An arginine on a helix of the target, the antibiotic biosynthesis monooxygenase from Ensifer, stood where separate parts of an 89-residue minibinder converged. In the starting design it formed a hydrogen bond with the binder's backbone while a tyrosine and a leucine rested against it.

Target sequence: MTAYNCVRFRVRPGQEERFEQLFRSAGRDFEGLRKMALSKSADGSYFSIAEWESLEAIAAARPMMKANLDTFRDTLLELSQDLGVTDPISGEAIFEMAR

Starting binder: SEEALEGLSPEERLHYELFSRLILIMARYYDKPPEKMSEKVRRELEEELEAIMREAKENPEILEKIVRYLQDLGYEDMVKELIIKVRSQ

Predicted structure:
């Protein structure tokens, strides 16, 4: 069942280029990853979105995703005391449509 | 999902359902190592994990897999305390 993992970030002022370069260079040869993108919104927040073959594929990739996070963690602001530097959300698709 | 559950034994179905929940819960905490959790966040996680472990209480193989998964993520001290709690009640 198709699954999605999305992560919101805020980047330290002046670190945007470094963050984007490190994020781009991170290894993503994960079993079951179909597609991913990093987006920047008008307020300067970033989010990643990834489509996976399954939830199990996301779970299996977690150690490498955490290692990737550690490579660019120092470019990030804390979102809150409870969230830390990431605001992740994951779930299985309950509806899919392609155009 | 119902399609993913088709053809599974009762034990396999329970494993899938509990691990789907476990994966979703732990996804919220992958940036939050145990030593940096606030008391509030720790209590919230413990309540969710306790619920899953109680549902696996009568299935030692599934419970063992849950424990191993959480240990591999660095939560072994929390899991040890939860196992004792689940087994004593």
């Amino acid at each position: 069942m198709t699954a999605y993992n999305c992560v919101r970030f805020r980047v330290r002022p002046g670190q945007e280029e470094r963050f984007e370069q490190l994020f781009r260079s991170a290894g993503r040869d994960f079993e079951g990853l179909r597609k991913m993108a990093l987006s920047k919104s008008a307020d300067g927040s970033y989010f990643s979105i990834a489509e996976w073959e399954s939830l199990e594929a996301i779970a299996a990739a977690r150690p490498m995703m955490k290692a990737n996070l550690d490579t660019f963690r120092d470019t990030l602001l804390e979102l809150s005391q409870d969230l830390g530097v990431t605001d992740p959300i994951s779930g299985e698709a309950i509806f899919e449509m392609a155009r | 999902s119902e399609e993913a559950l088709e053809g599974l034994s009762p034990e396999e179905r329970l494993h899938y359902e509990l691990f789907s929940r476990l994966i979703l819960i732990m996804a919220r905490y992958y940036d939050k190592p145990p030593e940096k959790m606030s008391e509030k966040v720790r209590r919230e996680l413990e309540e969710e994990l306790e619920a899953i472990m109680r549902e696996a209480k009568e299935n030692p193989e599934i419970l063992e897999k849950i424990v191993r998964y959480l240990q591999d993520l660095g939560y072994e001290d929390m899991v040890k305390e939860l196992i004792i709690k689940v087994r004593s009640q």

That arginine, target R62, belonged to a site made of helices, a strand spanning D87 to E92, and the loop leading into that strand. All structures and changes in binding described here were computed, and none was checked by experiment. Each mutant was compared with the parent sequence, meaning the best design up to that point.

## Mutant 1: Y30->E and D31->Q

The paired edits Y30->E and D31->Q gave a poorer predicted binder. In the parent sequence, binder loop residue Y30 lay against target R62 and P88. Its neighbour D31 formed a salt bridge with target R73, touched L69 and T86, and hydrogen-bonded to the backbone of V85 and T86. The mutant could not be placed reliably on the target, and the effects of losing the ring and moving the negative charge could not be separated.

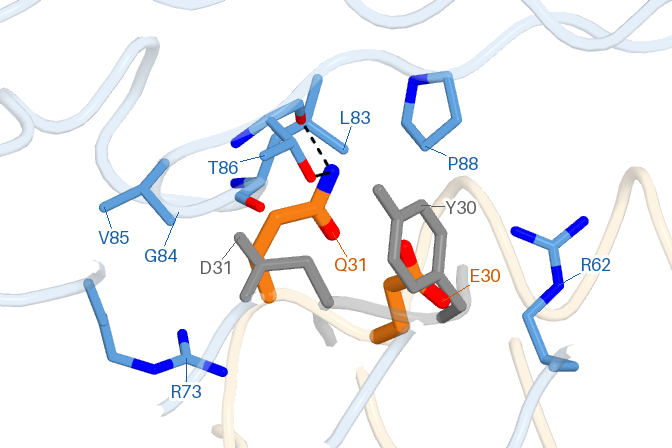
Binder edits Y30->E and D31->Q, with old side chains in gray, new ones in orange, and target residues including R62, R73 and P88 in blue. Dashes in these pictures mark polar contacts in a single prediction; the discussion ignores those that don't recur across predictions.

## Mutant 2: Y30->R

With Y30->R alone, predicted affinity decreased. No dependable binding geometry replaced the tyrosine's contacts with target R62 and P88. An aromatic ring offers a broad face to arginine and proline, which a flexible cation probably could not reproduce.

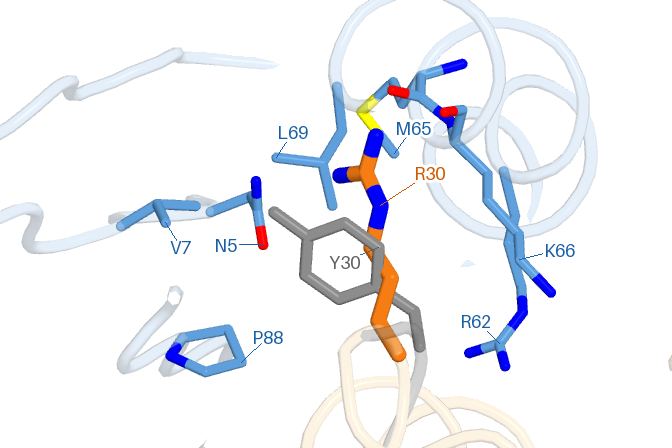
Y30->R, superimposed on the parent's pose, near target R62, M65, K66, L69 and P88.

## Mutant 3: M37->F

The loop edit M37->F was predicted to stabilize the complex and was carried forward. Neither side chain made lasting contact with the target. Elsewhere, the backbone of binder Y29 gained a hydrogen bond to target R62, and binder K32 gained a salt bridge to target E78, while the bridge from binder K40 to target D82 disappeared. Phenylalanine may have acted indirectly, by settling the binder's loop.

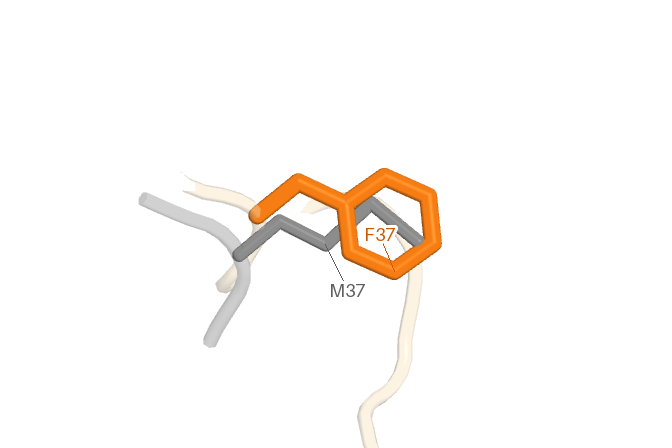
M37->F, with no target residue near enough to be drawn.

## Mutant 4: D31->S

Predicted affinity decreased sharply with D31->S. The aspartate had touched target L69, paired with R73 and accepted a hydrogen bond from the V85 backbone, whereas the mutant had no well-defined bound position. Serine can form hydrogen bonds, but it is shorter and neutral, and presumably could not serve both the arginine and the backbone.

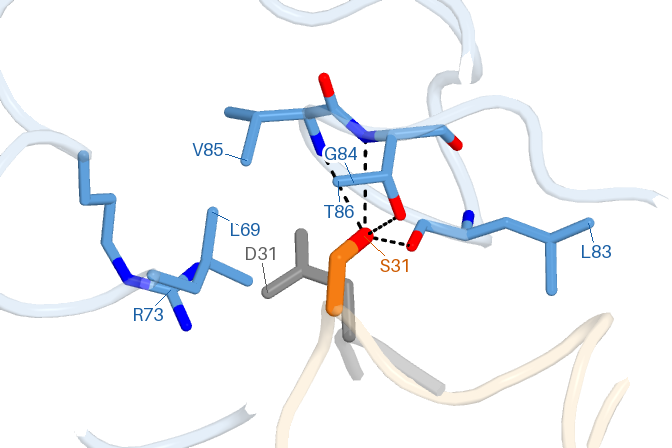
D31->S beside target L69, R73, V85 and T86.

## Mutant 5: L24->I

The modelled interface improved with L24->I, in the binder's second helix, and the edit joined the parent sequence. Leucine had contacted target L55 and S90; isoleucine kept L55 and met G91 instead. Glycine leaves a strand's backbone exposed, so the reshaped nonpolar side chain may have found a closer fit there.

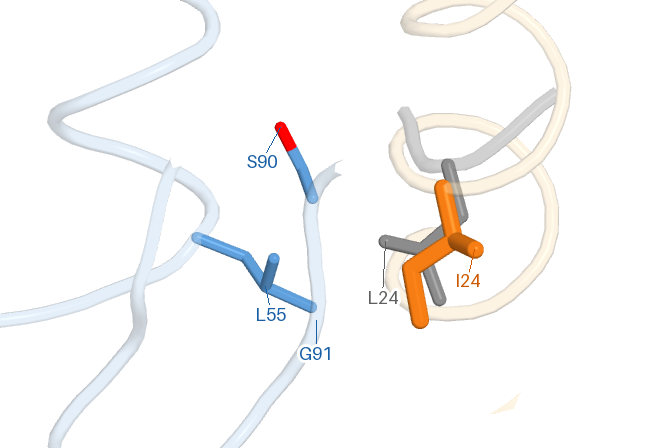
L24->I with target L55, S90 and G91.

## Mutant 6: M26->V

M26->V, in the same helix, was predicted to destabilize the complex. The backbone hydrogen bond from this position to target R62 survived. However, binder Y29 lost its own bond to R62, and binder K32 lost its salt bridge with target E78 and its contact with Q81. Valine branches close to the backbone and suits helices less well than methionine, so it may have disturbed the loop that followed.

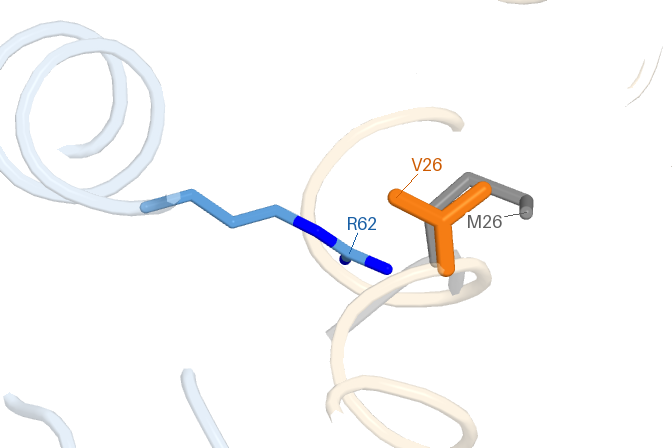
M26->V next to target R62.

## Mutant 7: Y69->Q

Y69->Q, in the binder's fourth helix, produced a much poorer predicted binder. The tyrosine had only grazed target A59, yet the mutant yielded no trustworthy arrangement of the complex. So slight a contact did not explain the result; the ring may have supported the binder's own fold.

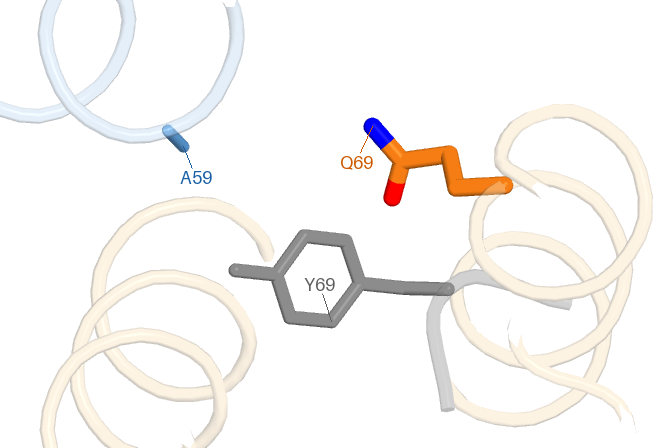
Y69->Q, overlaid on the parent's pose, near target A59.

## Mutant 8: A4->E and L73->I

Predicted affinity increased when A4->E and L73->I were made together, and both were retained. In the first helix, alanine had scarcely reached target M1, whereas the longer glutamate lay against it and hydrogen-bonded to its backbone. In the fourth helix, binder I73 touched target R62 as leucine had. Binder R28 also gained contact with target P88. The new bond was a plausible contributor, but neither edit was tested alone.

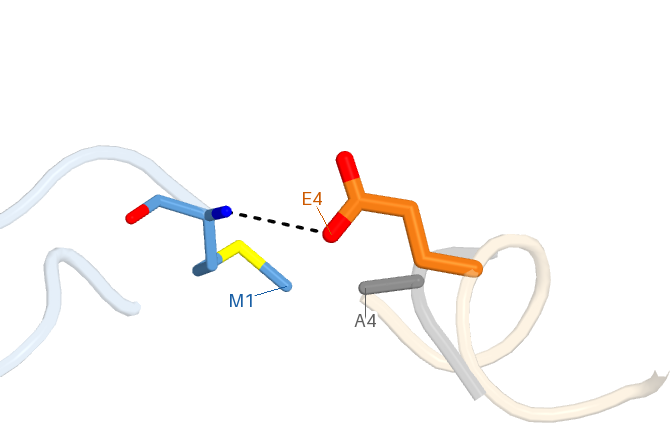
A4->E beside target M1.

## Mutant 9: D31->L

The modelled interface deteriorated severely with D31->L. Aspartate now sat against target L69 and G84, still bonded to R73 and the V85 backbone, while the leucine mutant had no reliable placement. Leucine roughly resembles aspartate in shape, which suggested that filling the space could not substitute for the carboxylate.

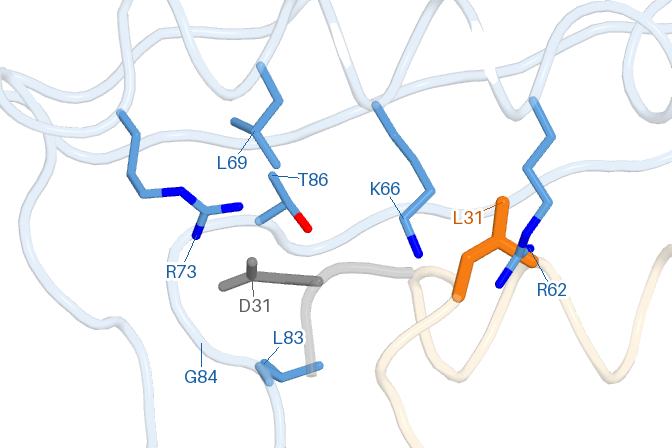
D31->L, superimposed on the parent's pose, among target L69, R73, G84 and T86.

## Mutant 10: D31->I

D31->I was predicted to destabilize the complex greatly, leaving the binding geometry uncertain. Isoleucine might in principle have suited target L69, but it offered neither a charge for R73 nor an acceptor for the V85 backbone, the likely reasons for the decline.

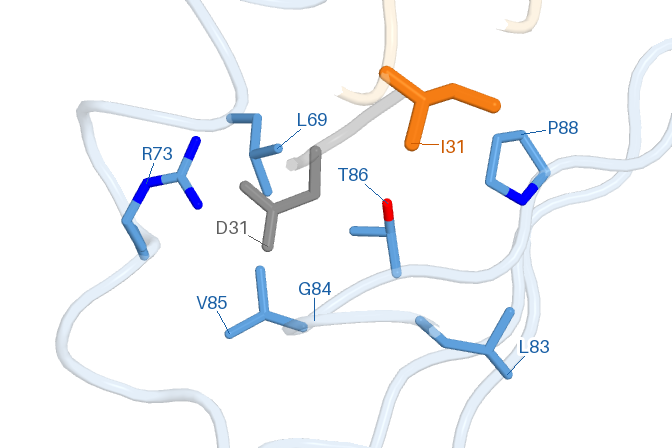
D31->I with target L69, R73, G84 and V85.

## Mutant 11: I24->M and D31->W

Combining I24->M with D31->W gave a far poorer predicted binder. No convincing complex remained to show whether methionine kept the contacts with target L55 and G91. A bulky indole in place of the partner of target R73 was the likelier cause, although this pair alone could not establish that.

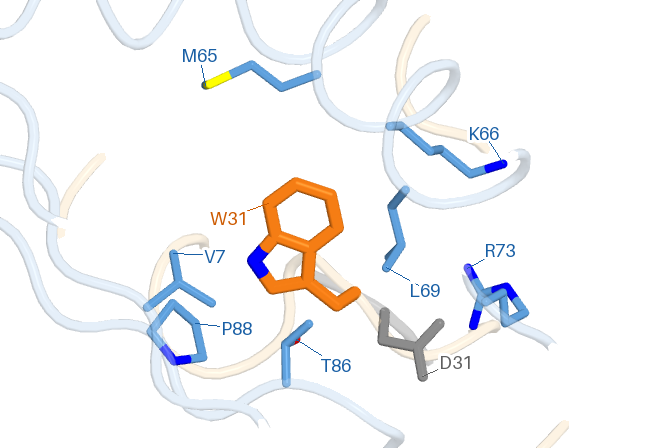
D31->W near target M65, K66, L69, R73 and T86.

## Mutant 12: I24->M

On its own, I24->M left predicted affinity essentially unchanged, and the parent sequence kept isoleucine. Methionine touched the same target residues, L55 and G91, so this patch appeared to accept more than one nonpolar shape. The result also pointed to D31->W as the damaging edit in the preceding mutant.

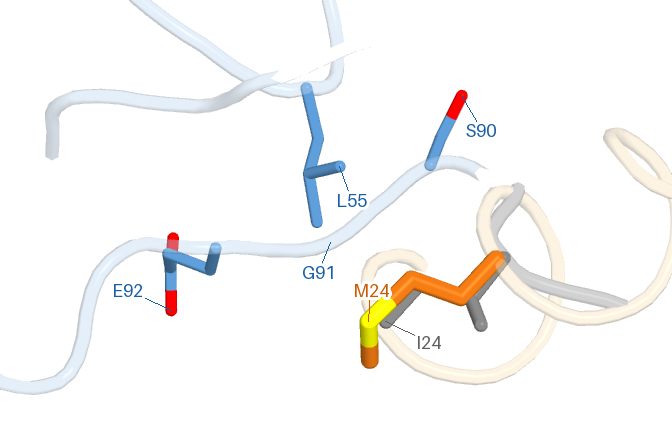
I24->M with target L55, S90, G91 and E92.

## Mutant 13: Y30->D

Y30->D caused a large decrease in predicted affinity. By this stage the tyrosine lay along target R62, M65, K66 and L69 and hydrogen-bonded to the backbone of M65 and K66. With aspartate, the binder could not be positioned with any certainty. A negative charge might seem suited to the nearby arginine and lysine, but it apparently could not make up for the ring's surface and reach.

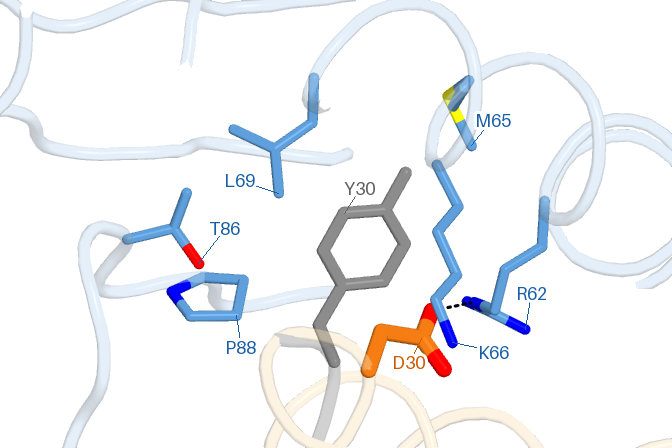
Y30->D beside target R62, M65, K66 and L69.

## Mutant 14: Y30->N

With Y30->N, the modelled interface deteriorated greatly. Asparagine hydrogen-bonded to target R62 and touched R62 and K66, but it lost the contacts with M65 and L69 and the bonds to the helix backbone. Binder R28 also parted from target P88, and binder K32 from target G84. A new polar bond seemed a poor exchange for the tyrosine's extended fit.

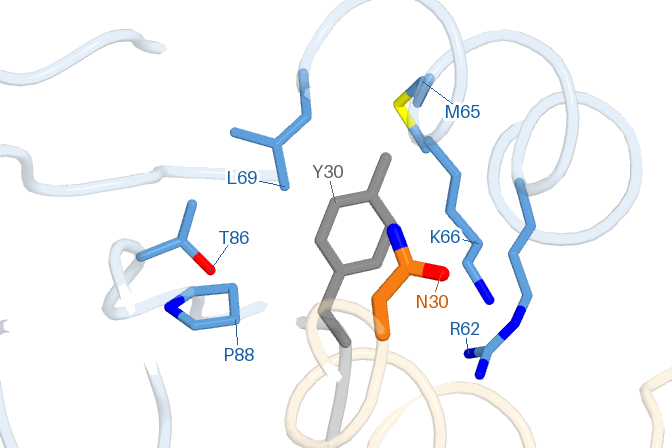
Y30->N with target R62, M65, K66, L69 and P88.

## Mutant 15: D31->S

D31->S, repeated in the updated parent sequence, again made a much poorer predicted binder. The aspartate's links to target R73 and V85 gave way to an ill-defined complex. The edits adopted in the meantime had evidently not relieved the dependence on this carboxylate.

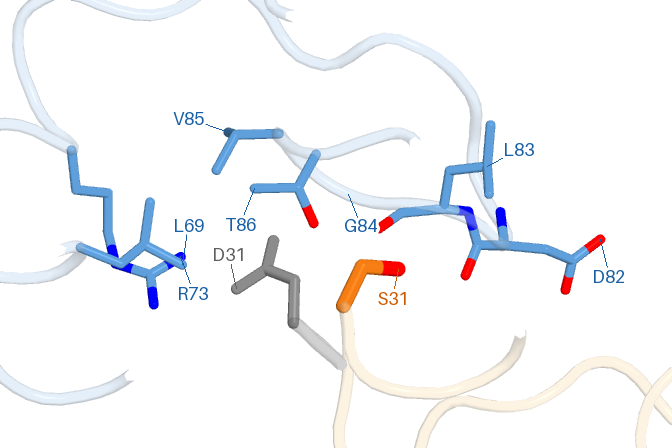
D31->S, overlaid on the parent's pose, near target L69, R73, G84 and V85.

## Mutant 16: I24->W and D31->L

Together, I24->W and D31->L were predicted to destabilize the complex strongly. Neither the packing against target L55 and G91 nor the polar links to R73 and V85 had a credible counterpart in the mutant. Because D31->L had been severely harmful alone, the effect of tryptophan at binder position 24 remained unknown.

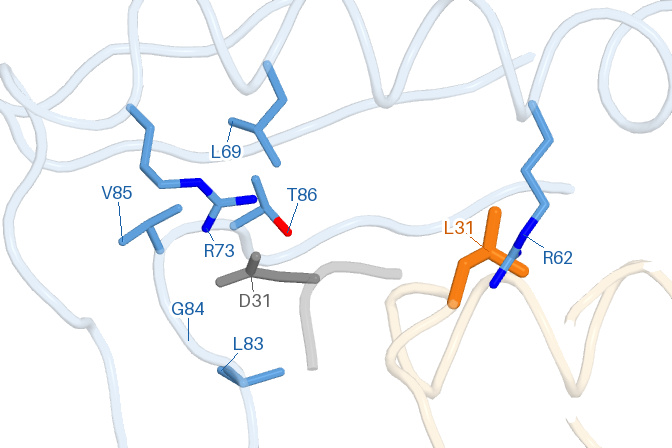
D31->L, superimposed on the parent's pose, among target R62, L69, R73 and V85.

## The resulting design

The best design overall was mutant 8, which carried A4->E, L24->I, M37->F and L73->I. It was a far better predicted binder than the starting design, and its interface was modelled with confidence.

Final binder: SEEELEGLSPEERLHYELFSRLIIIMARYYDKPPEKFSEKVRRELEEELEAIMREAKENPEILEKIVRYLQDIGYEDMVKELIIKVRSQ

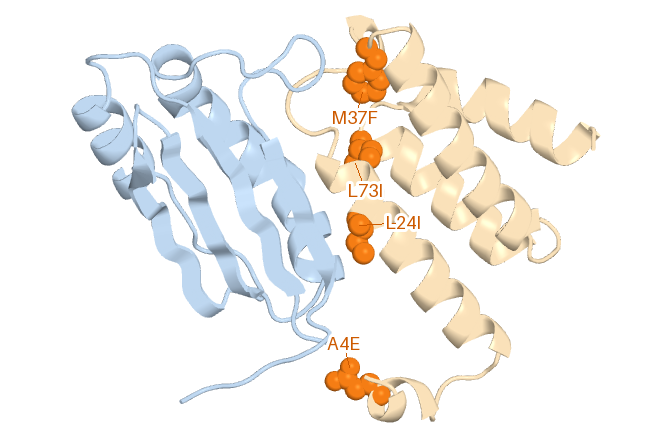
The whole final complex, with the target in pale blue, the binder in pale orange, and side chains that differ from the start as orange spheres.

Above all, the predictions favored a binder loop presenting tyrosine at position 30 and aspartate at 31. The tyrosine covered the target helix from R62 to L69 and bonded to its backbone, while the aspartate joined target R73 to the V85 backbone. Around this pair, the backbones of binder M26 and Y29 engaged target R62, binder R28 and K32 formed salt bridges with target D87 and E78, and binder S38 bonded to target D82.

Near target L55, the models favored nonpolar packing, with isoleucine or methionine at binder position 24 alongside I23. They also preferred phenylalanine at 37, and E4 with I73 as a pair. The changes to avoid were charged or small polar residues at 30, small neutral or hydrophobic residues at 31, valine at 26 and glutamine at 69. The last two suggested that a side chain with little direct contact could still matter to the predicted complex.